# Shaping a minibinder against VirB7

The target is VirB7, a putative lipoprotein of a bacterial type IV secretion system. Its site consists of an exposed strand and the neighbouring strands and loops, where nonpolar and charged side chains mingle.

Target sequence: MKKLFIAALAVVALAGCKEEGGAFVGQWKNNAKMPETITVTEASGGYRAVAQIDEDKKGYMNVEVVLKAESDKLLVRDKDGKRALEIAADGKMTSYLRHGKDDTFTKVN

Starting binder, 69 residues: DRVSPAEARELAELARRDARAFVRWLRENPRVVTISYEGVTITARGVTSPELAERVRDEVRAVFDAADQ

Here is the predicted structure of the unmutated complex.
Amino acid sequence: MKKLFIAALAVVALAGCKEEGGAFVGQWKNNAKMPETITVTEASGGYRAVAQIDEDKKGYMNVEVVLKAESDKLLVRDKDGKRALEIAADGKMTSYLRHGKDDTFTKVN
Amino acid sequence: DRVSPAEARELAELARRDARAFVRWLRENPRVVTISYEGVTITARGVTSPELAERVRDEVRAVFDAADQ
Repeated sequence: MKKLFIAALAVVALAGCKEEGGAFVGQWKNNAKMPETITVTEASGGYRAVAQIDEDKKGYMNVEVVLKAESDKLLVRDKDGKRALEIAADGKMTSYLRHGKDDTFTKVN
Repeated sequence: DRVSPAEARELAELARRDARAFVRWLRENPRVVTISYEGVTITARGVTSPELAERVRDEVRAVFDAADQ
């Protein structure tokens, strides 16, 4: 007799970590002259996004921001609720972290 | 080799007030710059490219503009 279904249901119920924002978790890259990587991870009570530009000898920038899920397709900034990351119907992600200049990312892992 | 918290605050104000001065300062000072405000942390290091320096300035401004909204 198979006991896997009962144990699997219990594990899923206890995990609870992947509510609305789970589709954001991973690495995202844009197709820009100065390439940017956004890495989204689960954090206590929400999500953490780290946007990184590493131009080797020309310099390095890292932006870390704490986010929460507004829906399964929208993460907002935890402190003020402003739009931060949004997944479109085609599966691409728009970043609003750079005010006044939206950018589009594709999931790479 | 990091800027102090007081220097970071002054740099954030410079980023809002005088873009050219901020970009010039950042490119002339390769120390690690870390600015944290309202749940956002910006770290920049060794920025010699004017394009990346302007991007860093844009990120700093976005933090303060968001806080004012």

The binder's second strand pairs its backbone with target Y60, N62 and E64, while its third helix lies across target M34, I53, M61, V63 and R98. All structures and outcomes here come from prediction, and none has been measured. Each trial makes replacements in the best binder so far, called the incumbent.

## 1. Positions 42, 48 and 63

What follows from I to L at position 42, T to S at position 48 and V to Q at position 63?

The design ranks better and becomes the incumbent, carrying all three replacements forward. On the strand, L42 keeps the contact with target V63. In the following loop, S48 hydrogen-bonds to the backbone of target K58, where threonine also reached K57. Helix position 63 had no lasting partner, but glutamine meets target V65 and bonds to R77 and the L97 backbone. Since the replacements arrive together, none can take the credit alone.

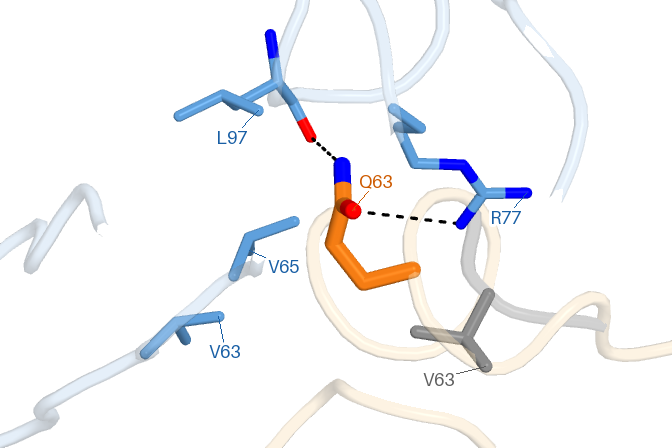
V to Q at position 63, with the old side chain gray, the new one orange, and target V63, V65, R77 and L97 blue. These views use one predicted model apiece and draw its polar contacts as dashes; the discussion ignores those that don't recur across predictions.

## 2. Positions 37, 49 and 54

How does the binder fare with Y to F at position 37, S to D at position 49 and E to V at position 54?

It ranks far worse. Loop residue S49 bonded to target E55 and leaned on K58, whereas aspartate only grazes E55, and neighbouring S48 loses its bonds to target K58. Positions 37, on the first strand, and 54, on the helix, have little or no target contact either way. Repulsion between the two acids may unsettle the loop.

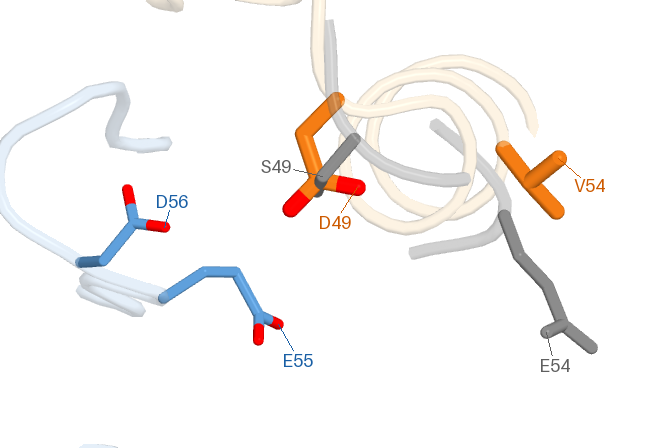
S to D at position 49 and E to V at position 54 near target E55 and D56, with the old binder laid onto the new pose.

## 3. Positions 44, 54 and 55

What about A to L at position 44, E to S at position 54 and R to Q at position 55?

This combination ranks worse. On the strand, L44 sits closer against target M61, and position 54 stays out of contact. Helix residue R55, however, lay along target M34, I53, M61 and R98 and formed a salt bridge with E36. Glutamine offers just a hydrogen bond to target R98, so the lost reach and charge are a likely cost.

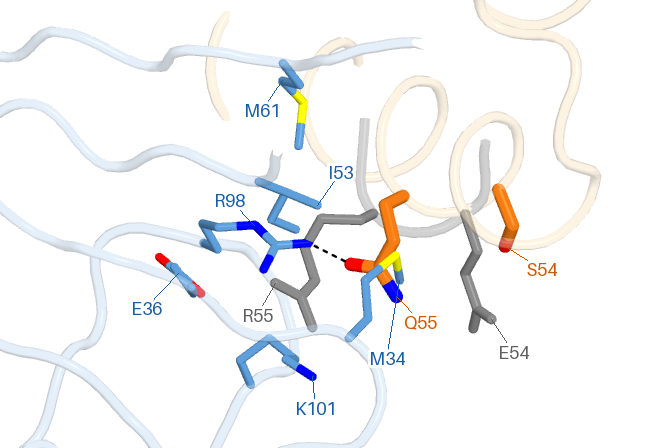
R to Q at position 55 and E to S at position 54, with target M34, E36, I53, M61 and R98.

## 4. Position 61

Does R to Q at position 61 make a difference?

Yes, the design ranks worse. From the helix, arginine rested against target H99 and hydrogen-bonded to it. The shorter glutamine finds no stable partner, and binder A62 also loses contact with target R77 and R98. Arginine's reach seems to help seat this end of the helix.

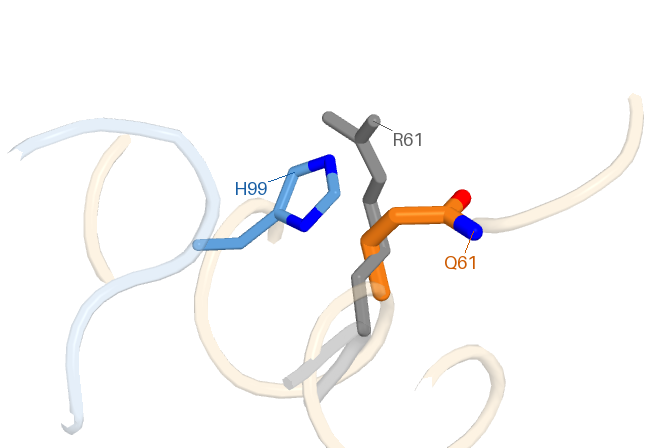
R to Q at position 61 beside target H99.

## 5. Positions 39, 44 and 63

Where do G to D at position 39, A to V at position 44 and Q to L at position 63 leave the design?

It ranks about the same, so the incumbent stays. Loop residue D39 keeps the backbone bond to target V66, adding a salt bridge with R77 and contact with K79. V44, like alanine, only brushes target Y60 and M61, while L63 loses glutamine's contacts. Gains and losses may cancel, or each may matter little.

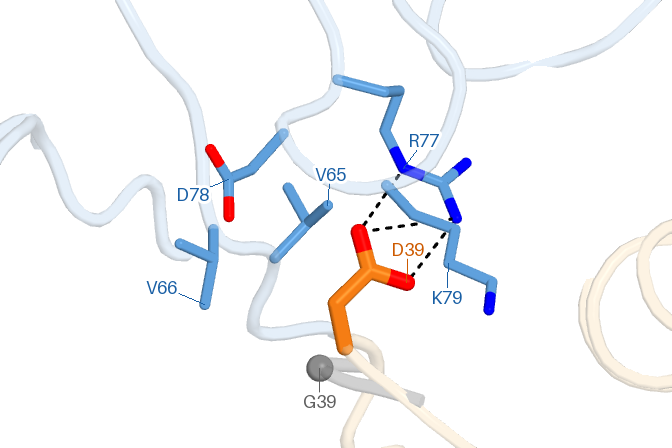
G to D at position 39 with target V66, R77 and K79.

## 6. Position 62

What does A to F at position 62 do?

The ranking hardly moves, and alanine stays. This helix position trades contact with target R98 and H99 for a ring lying against R77, K82 and A84, while binder G39 loses its backbone bond to target V66. The extra bulk appears to relocate contact without a net benefit.

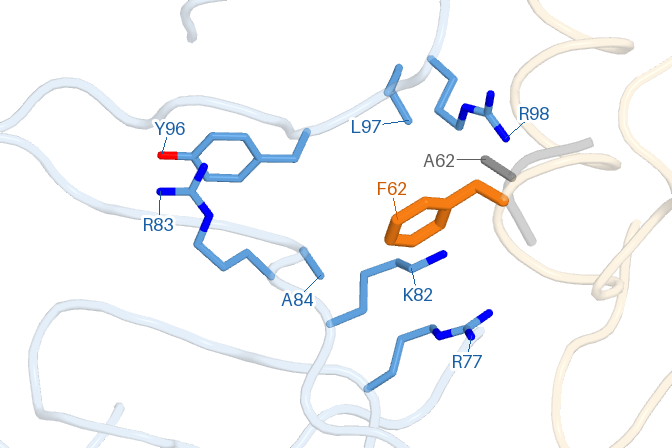
A to F at position 62 among target R77, K82, A84 and R98.

## 7. Positions 42, 54 and 61

What comes of L to P at position 42, E to L at position 54 and R to K at position 61?

The variant ranks far worse and cannot be placed reliably on the target. L42 met target V63, and R61 held target H99. Proline lacks a backbone amide hydrogen and generally distorts strands, which makes it the leading suspect, though there are no new contacts to check.

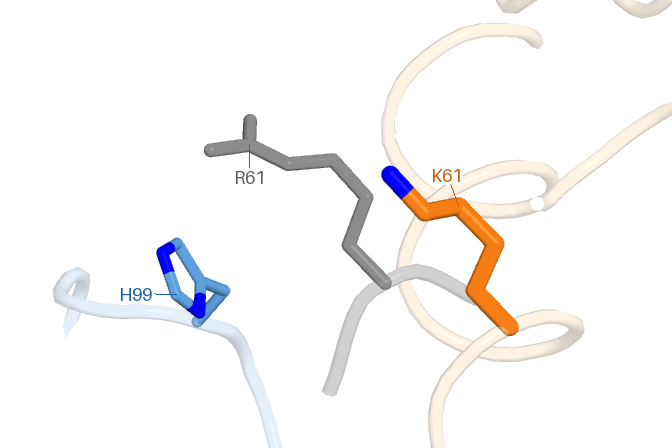
R to K at position 61 near target H99, with the variant laid onto the incumbent's pose.

## 8. Positions 42, 43 and 55

How do L to K at position 42, T to Y at position 43 and R to E at position 55 compare?

They rank far worse, leaving no trustworthy model of the complex. Lysine would bring charge to nonpolar target V63, tyrosine would add bulk where the strand pairs with target N62, and glutamate would face acidic target E36. Any of these could contribute.

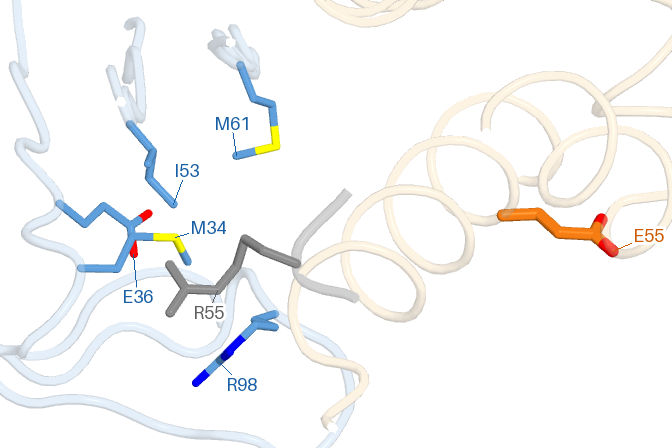
R to E at position 55 near target M34, E36 and R98, with the variant laid onto the incumbent's pose.

## 9. Position 59

What happens with E to Y at position 59?

The design ranks better, and Y59 joins the incumbent. Glutamate on this helix face touched target M61 and V63 but sat near the like charge of E36. Tyrosine keeps those nonpolar contacts, extends to target A51, L97 and R98, and hydrogen-bonds to E36. The gain probably comes from filling a largely nonpolar hollow with a ring while exchanging repulsion for a hydrogen bond.

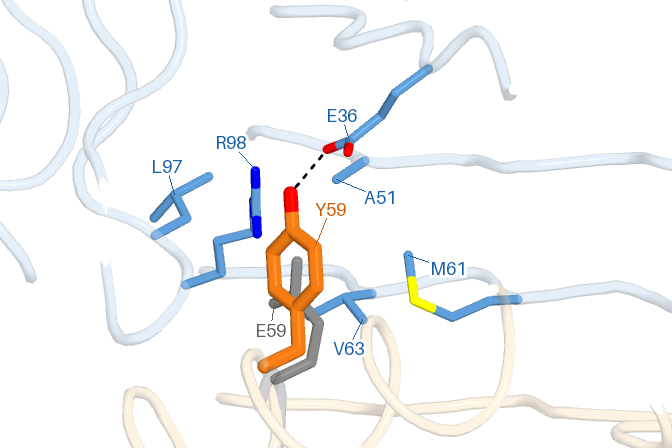
E to Y at position 59 among target E36, A51, M61, V63, L97 and R98.

## 10. Positions 38, 55 and 63

What is the effect of E to D at position 38, R to K at position 55 and Q to W at position 63?

The result ranks far worse. Loop residue D38 keeps the salt bridge with target K79 and adds one with R77, but approaches acidic D80. K55 retains arginine's packing yet loses the bridge to target E36. W63 gives up glutamine's hydrogen bonds and merely skims target R77. The cause is not isolated, but keeping a charge evidently need not keep a salt bridge.

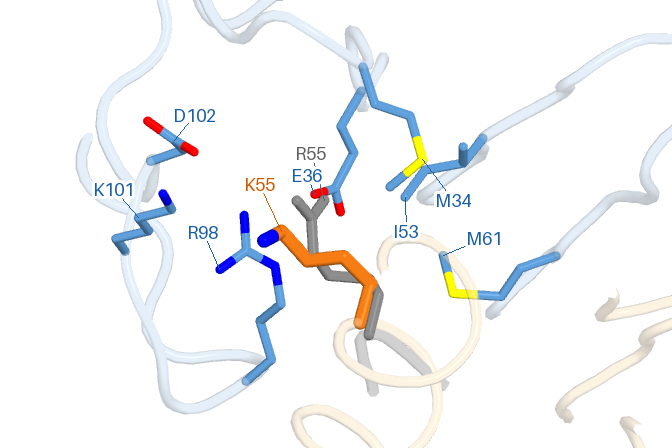
R to K at position 55 with target M34, E36, I53 and R98.

## 11. Position 42

Does L to V at position 42 matter?

It does, for the design ranks worse. Valine still touches target V63, so the direct contact does not explain this. Elsewhere, binder Y59 loses target A51 and binder E38 loses its bridge to target K79, although the loop at 48 and 49 gains bonds. The shorter side chain may shift how the binder sits.

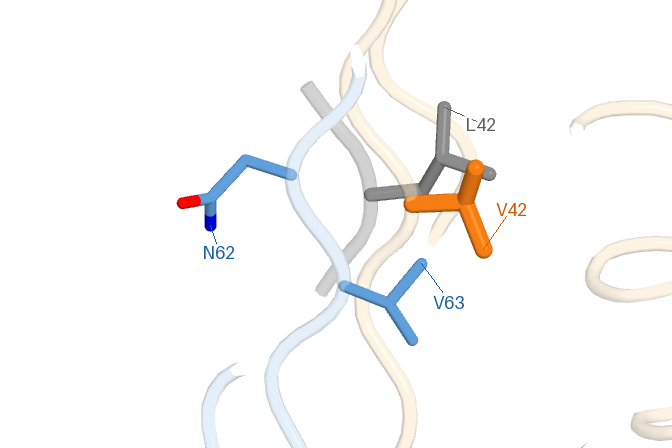
L to V at position 42 beside target N62 and V63.

## 12. Positions 20, 59 and 63

How does the design respond to R to A at position 20, Y to K at position 59 and Q to V at position 63?

It ranks worse. Position 20, on the second helix, has no lasting target contact either way. K59 forms a salt bridge with target E36 but lacks the ring's packing against A51 and R98. Binder V63 exchanges side-chain hydrogen bonds for nonpolar contact with target V63 and L97. Charge pairing plausibly fails to make up for the ring.

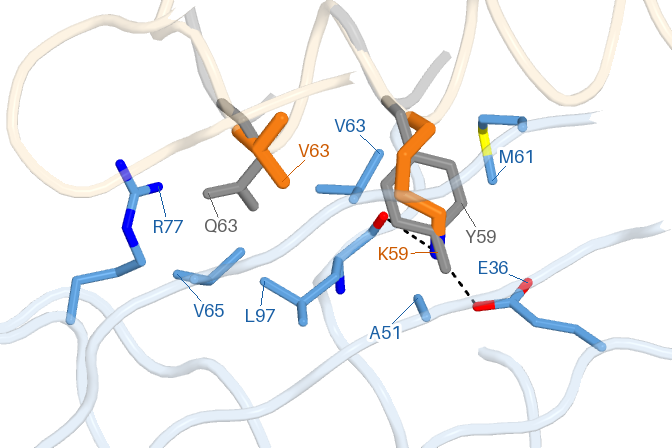
Y to K at position 59 and Q to V at position 63, with target E36, A51, M61, V63, R77 and L97.

## 13. Position 63

What does Q to M at position 63 bring?

The two designs rank about level, and glutamine stays. Methionine drops the hydrogen bonds to target R77 and L97 and scarcely reaches R77. Those bonds therefore seem less important than they look, or new contacts, such as binder D65 with target H99, compensate.

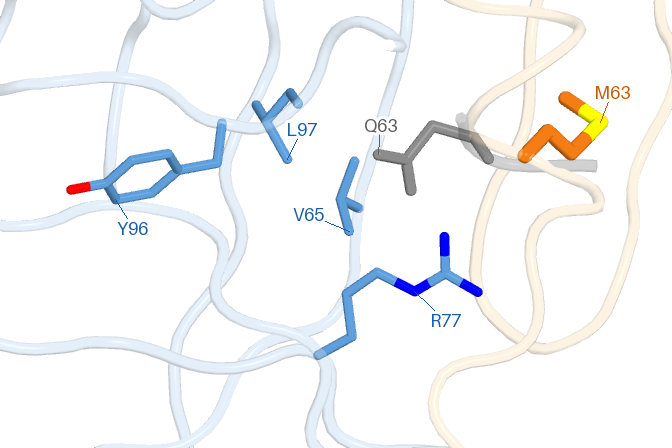
Q to M at position 63 near target V65, R77, Y96 and L97.

## 14. Positions 38, 39 and 46

What results from E to Q at position 38, G to L at position 39 and G to Q at position 46?

The design ranks far worse, with no dependable placement. E38 formed a salt bridge with target K79, G39 bonded to target V66, and G46 lightly touched target K58 and G59. The glycines flank the pairing strand and may permit turns that these larger residues resist, though position 39 accepted aspartate earlier.

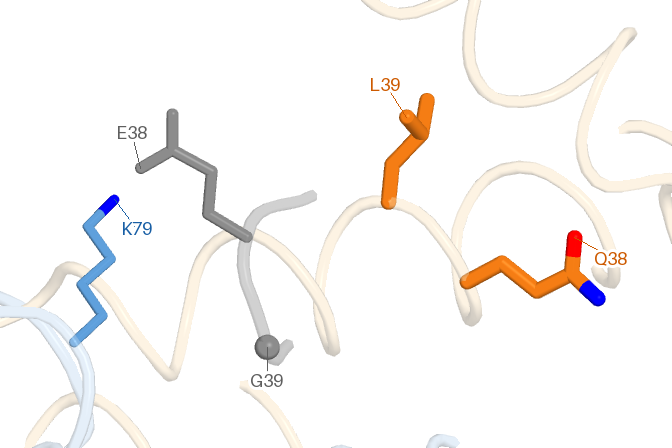
G to L at position 39 and E to Q at position 38 near target K79, with the variant laid onto the incumbent's pose.

## 15. Positions 39, 43 and 49

And what of G to Y at position 39, T to N at position 43 and S to R at position 49?

This set ranks far worse, and its position on the target is uncertain. G39 and T43 made backbone bonds to target V66 and N62, while S49 touched target K58. A bulky turn, asparagine's weaker preference for strands, or a positive charge beside lysine could each be responsible.

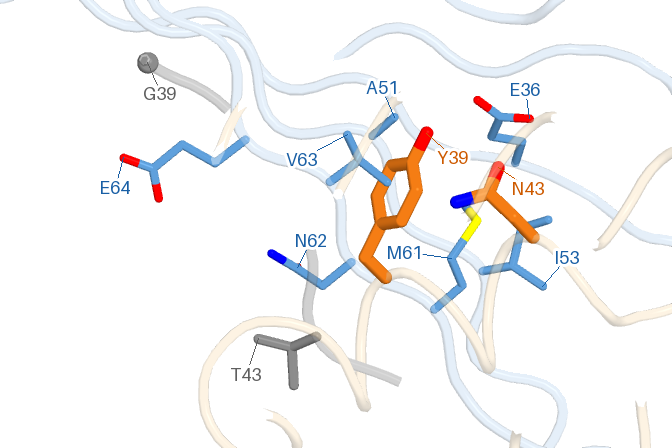
G to Y at position 39 and T to N at position 43 with target M61, N62, V63 and E64, the variant laid onto the incumbent's pose.

## 16. Positions 42, 61 and 65

Where does a design land with L to Y at position 42, R to T at position 61 and D to Y at position 65?

It ranks far worse. Y42 reaches target M61 as well as V63, but T61 touches target H99 without the hydrogen bond, and loop residue Y65 forfeits the salt bridges with target R77 and K79. These polar losses offer one explanation, consistent with trial 4.

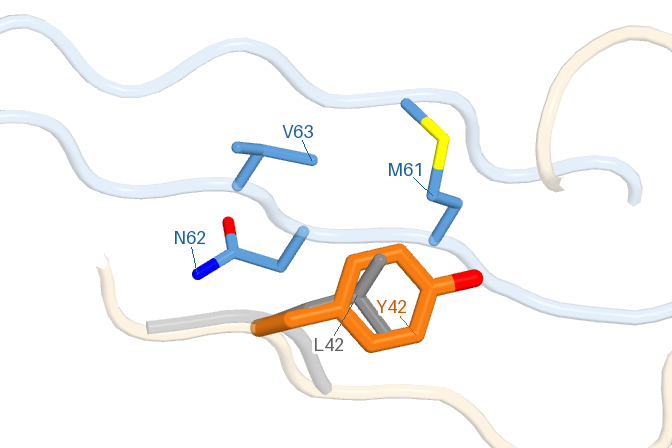
L to Y at position 42 beside target M61, N62 and V63.

## 17. Position 56

How much does V to A at position 56 change?

Very little, as it ranks about the same and valine stays. Alanine on the helix nearly loses touch with target M61, but binder L42 and A44 now rest against that methionine, perhaps covering for it.

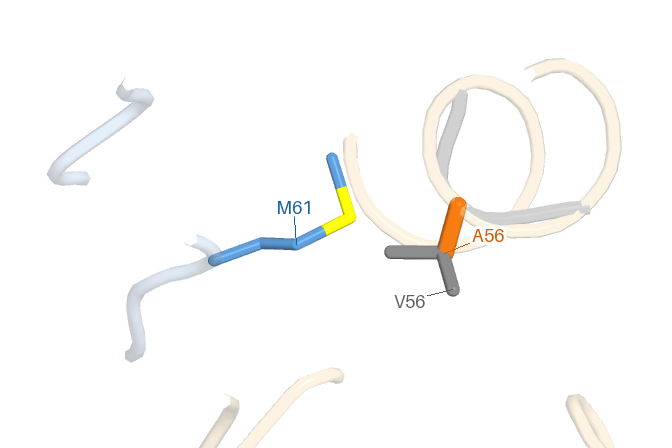
V to A at position 56 beside target M61.

## 18. Positions 39, 51 and 59

What do G to M at position 39, E to Y at position 51 and Y to G at position 59 produce?

The variant ranks far worse and yields no convincing complex. Glycine removes the ring from the hollow beside target E36 and tends to destabilize helices. The replacements at 39, which bonded to target V66, and 51, which touched target M34, may add to the loss.

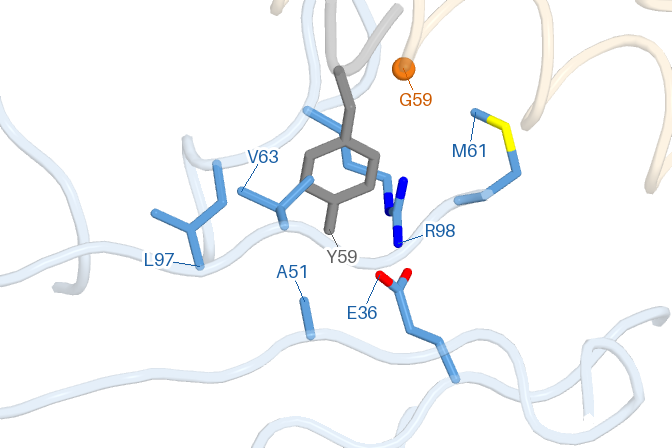
Y to G at position 59 among target E36, A51, M61, V63, L97 and R98, with the variant laid onto the incumbent's pose.

## The resulting design and its lessons

The best design is the incumbent from trial 9. It carries L42, S48, Y59 and Q63, ranks far better than the start, and has a confidently predicted interface.

Final binder: DRVSPAEARELAELARRDARAFVRWLRENPRVVTISYEGVTLTARGVSSPELAERVRDYVRAQFDAADQ

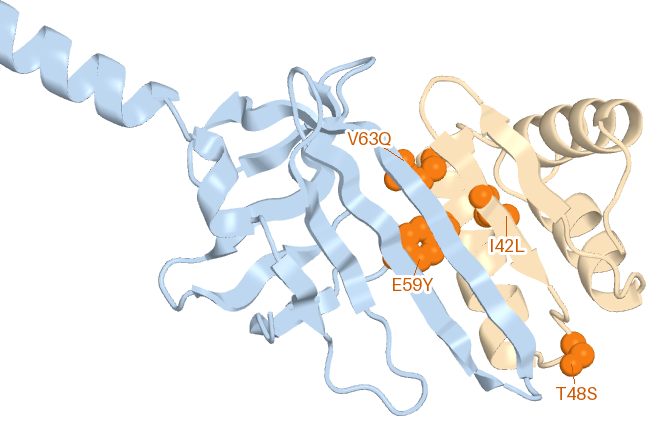
The final complex, with the target pale blue, the binder pale orange and side chains that differ from the start as orange spheres.

The predictions favor a binder whose backbone at 39, 41, 43 and 45 pairs with target V66, E64, N62 and Y60, with leucine preferred over valine at 42, against target V63. On the helix, they favor tyrosine at 59, which combines nonpolar packing with a hydrogen bond to target E36, and arginine at 61, which reaches target H99. Arginine at 55 near target E36 and an acid at 65 near target R77 and K79 also look useful, though that evidence comes from combined replacements. Positions 56, 62 and 63 allow more freedom.

The predictions disfavor losing the ring at 59. Judging from combined replacements, they also count against proline or lysine at 42, bulky nonpolar residues at 39, and charged residues at 49.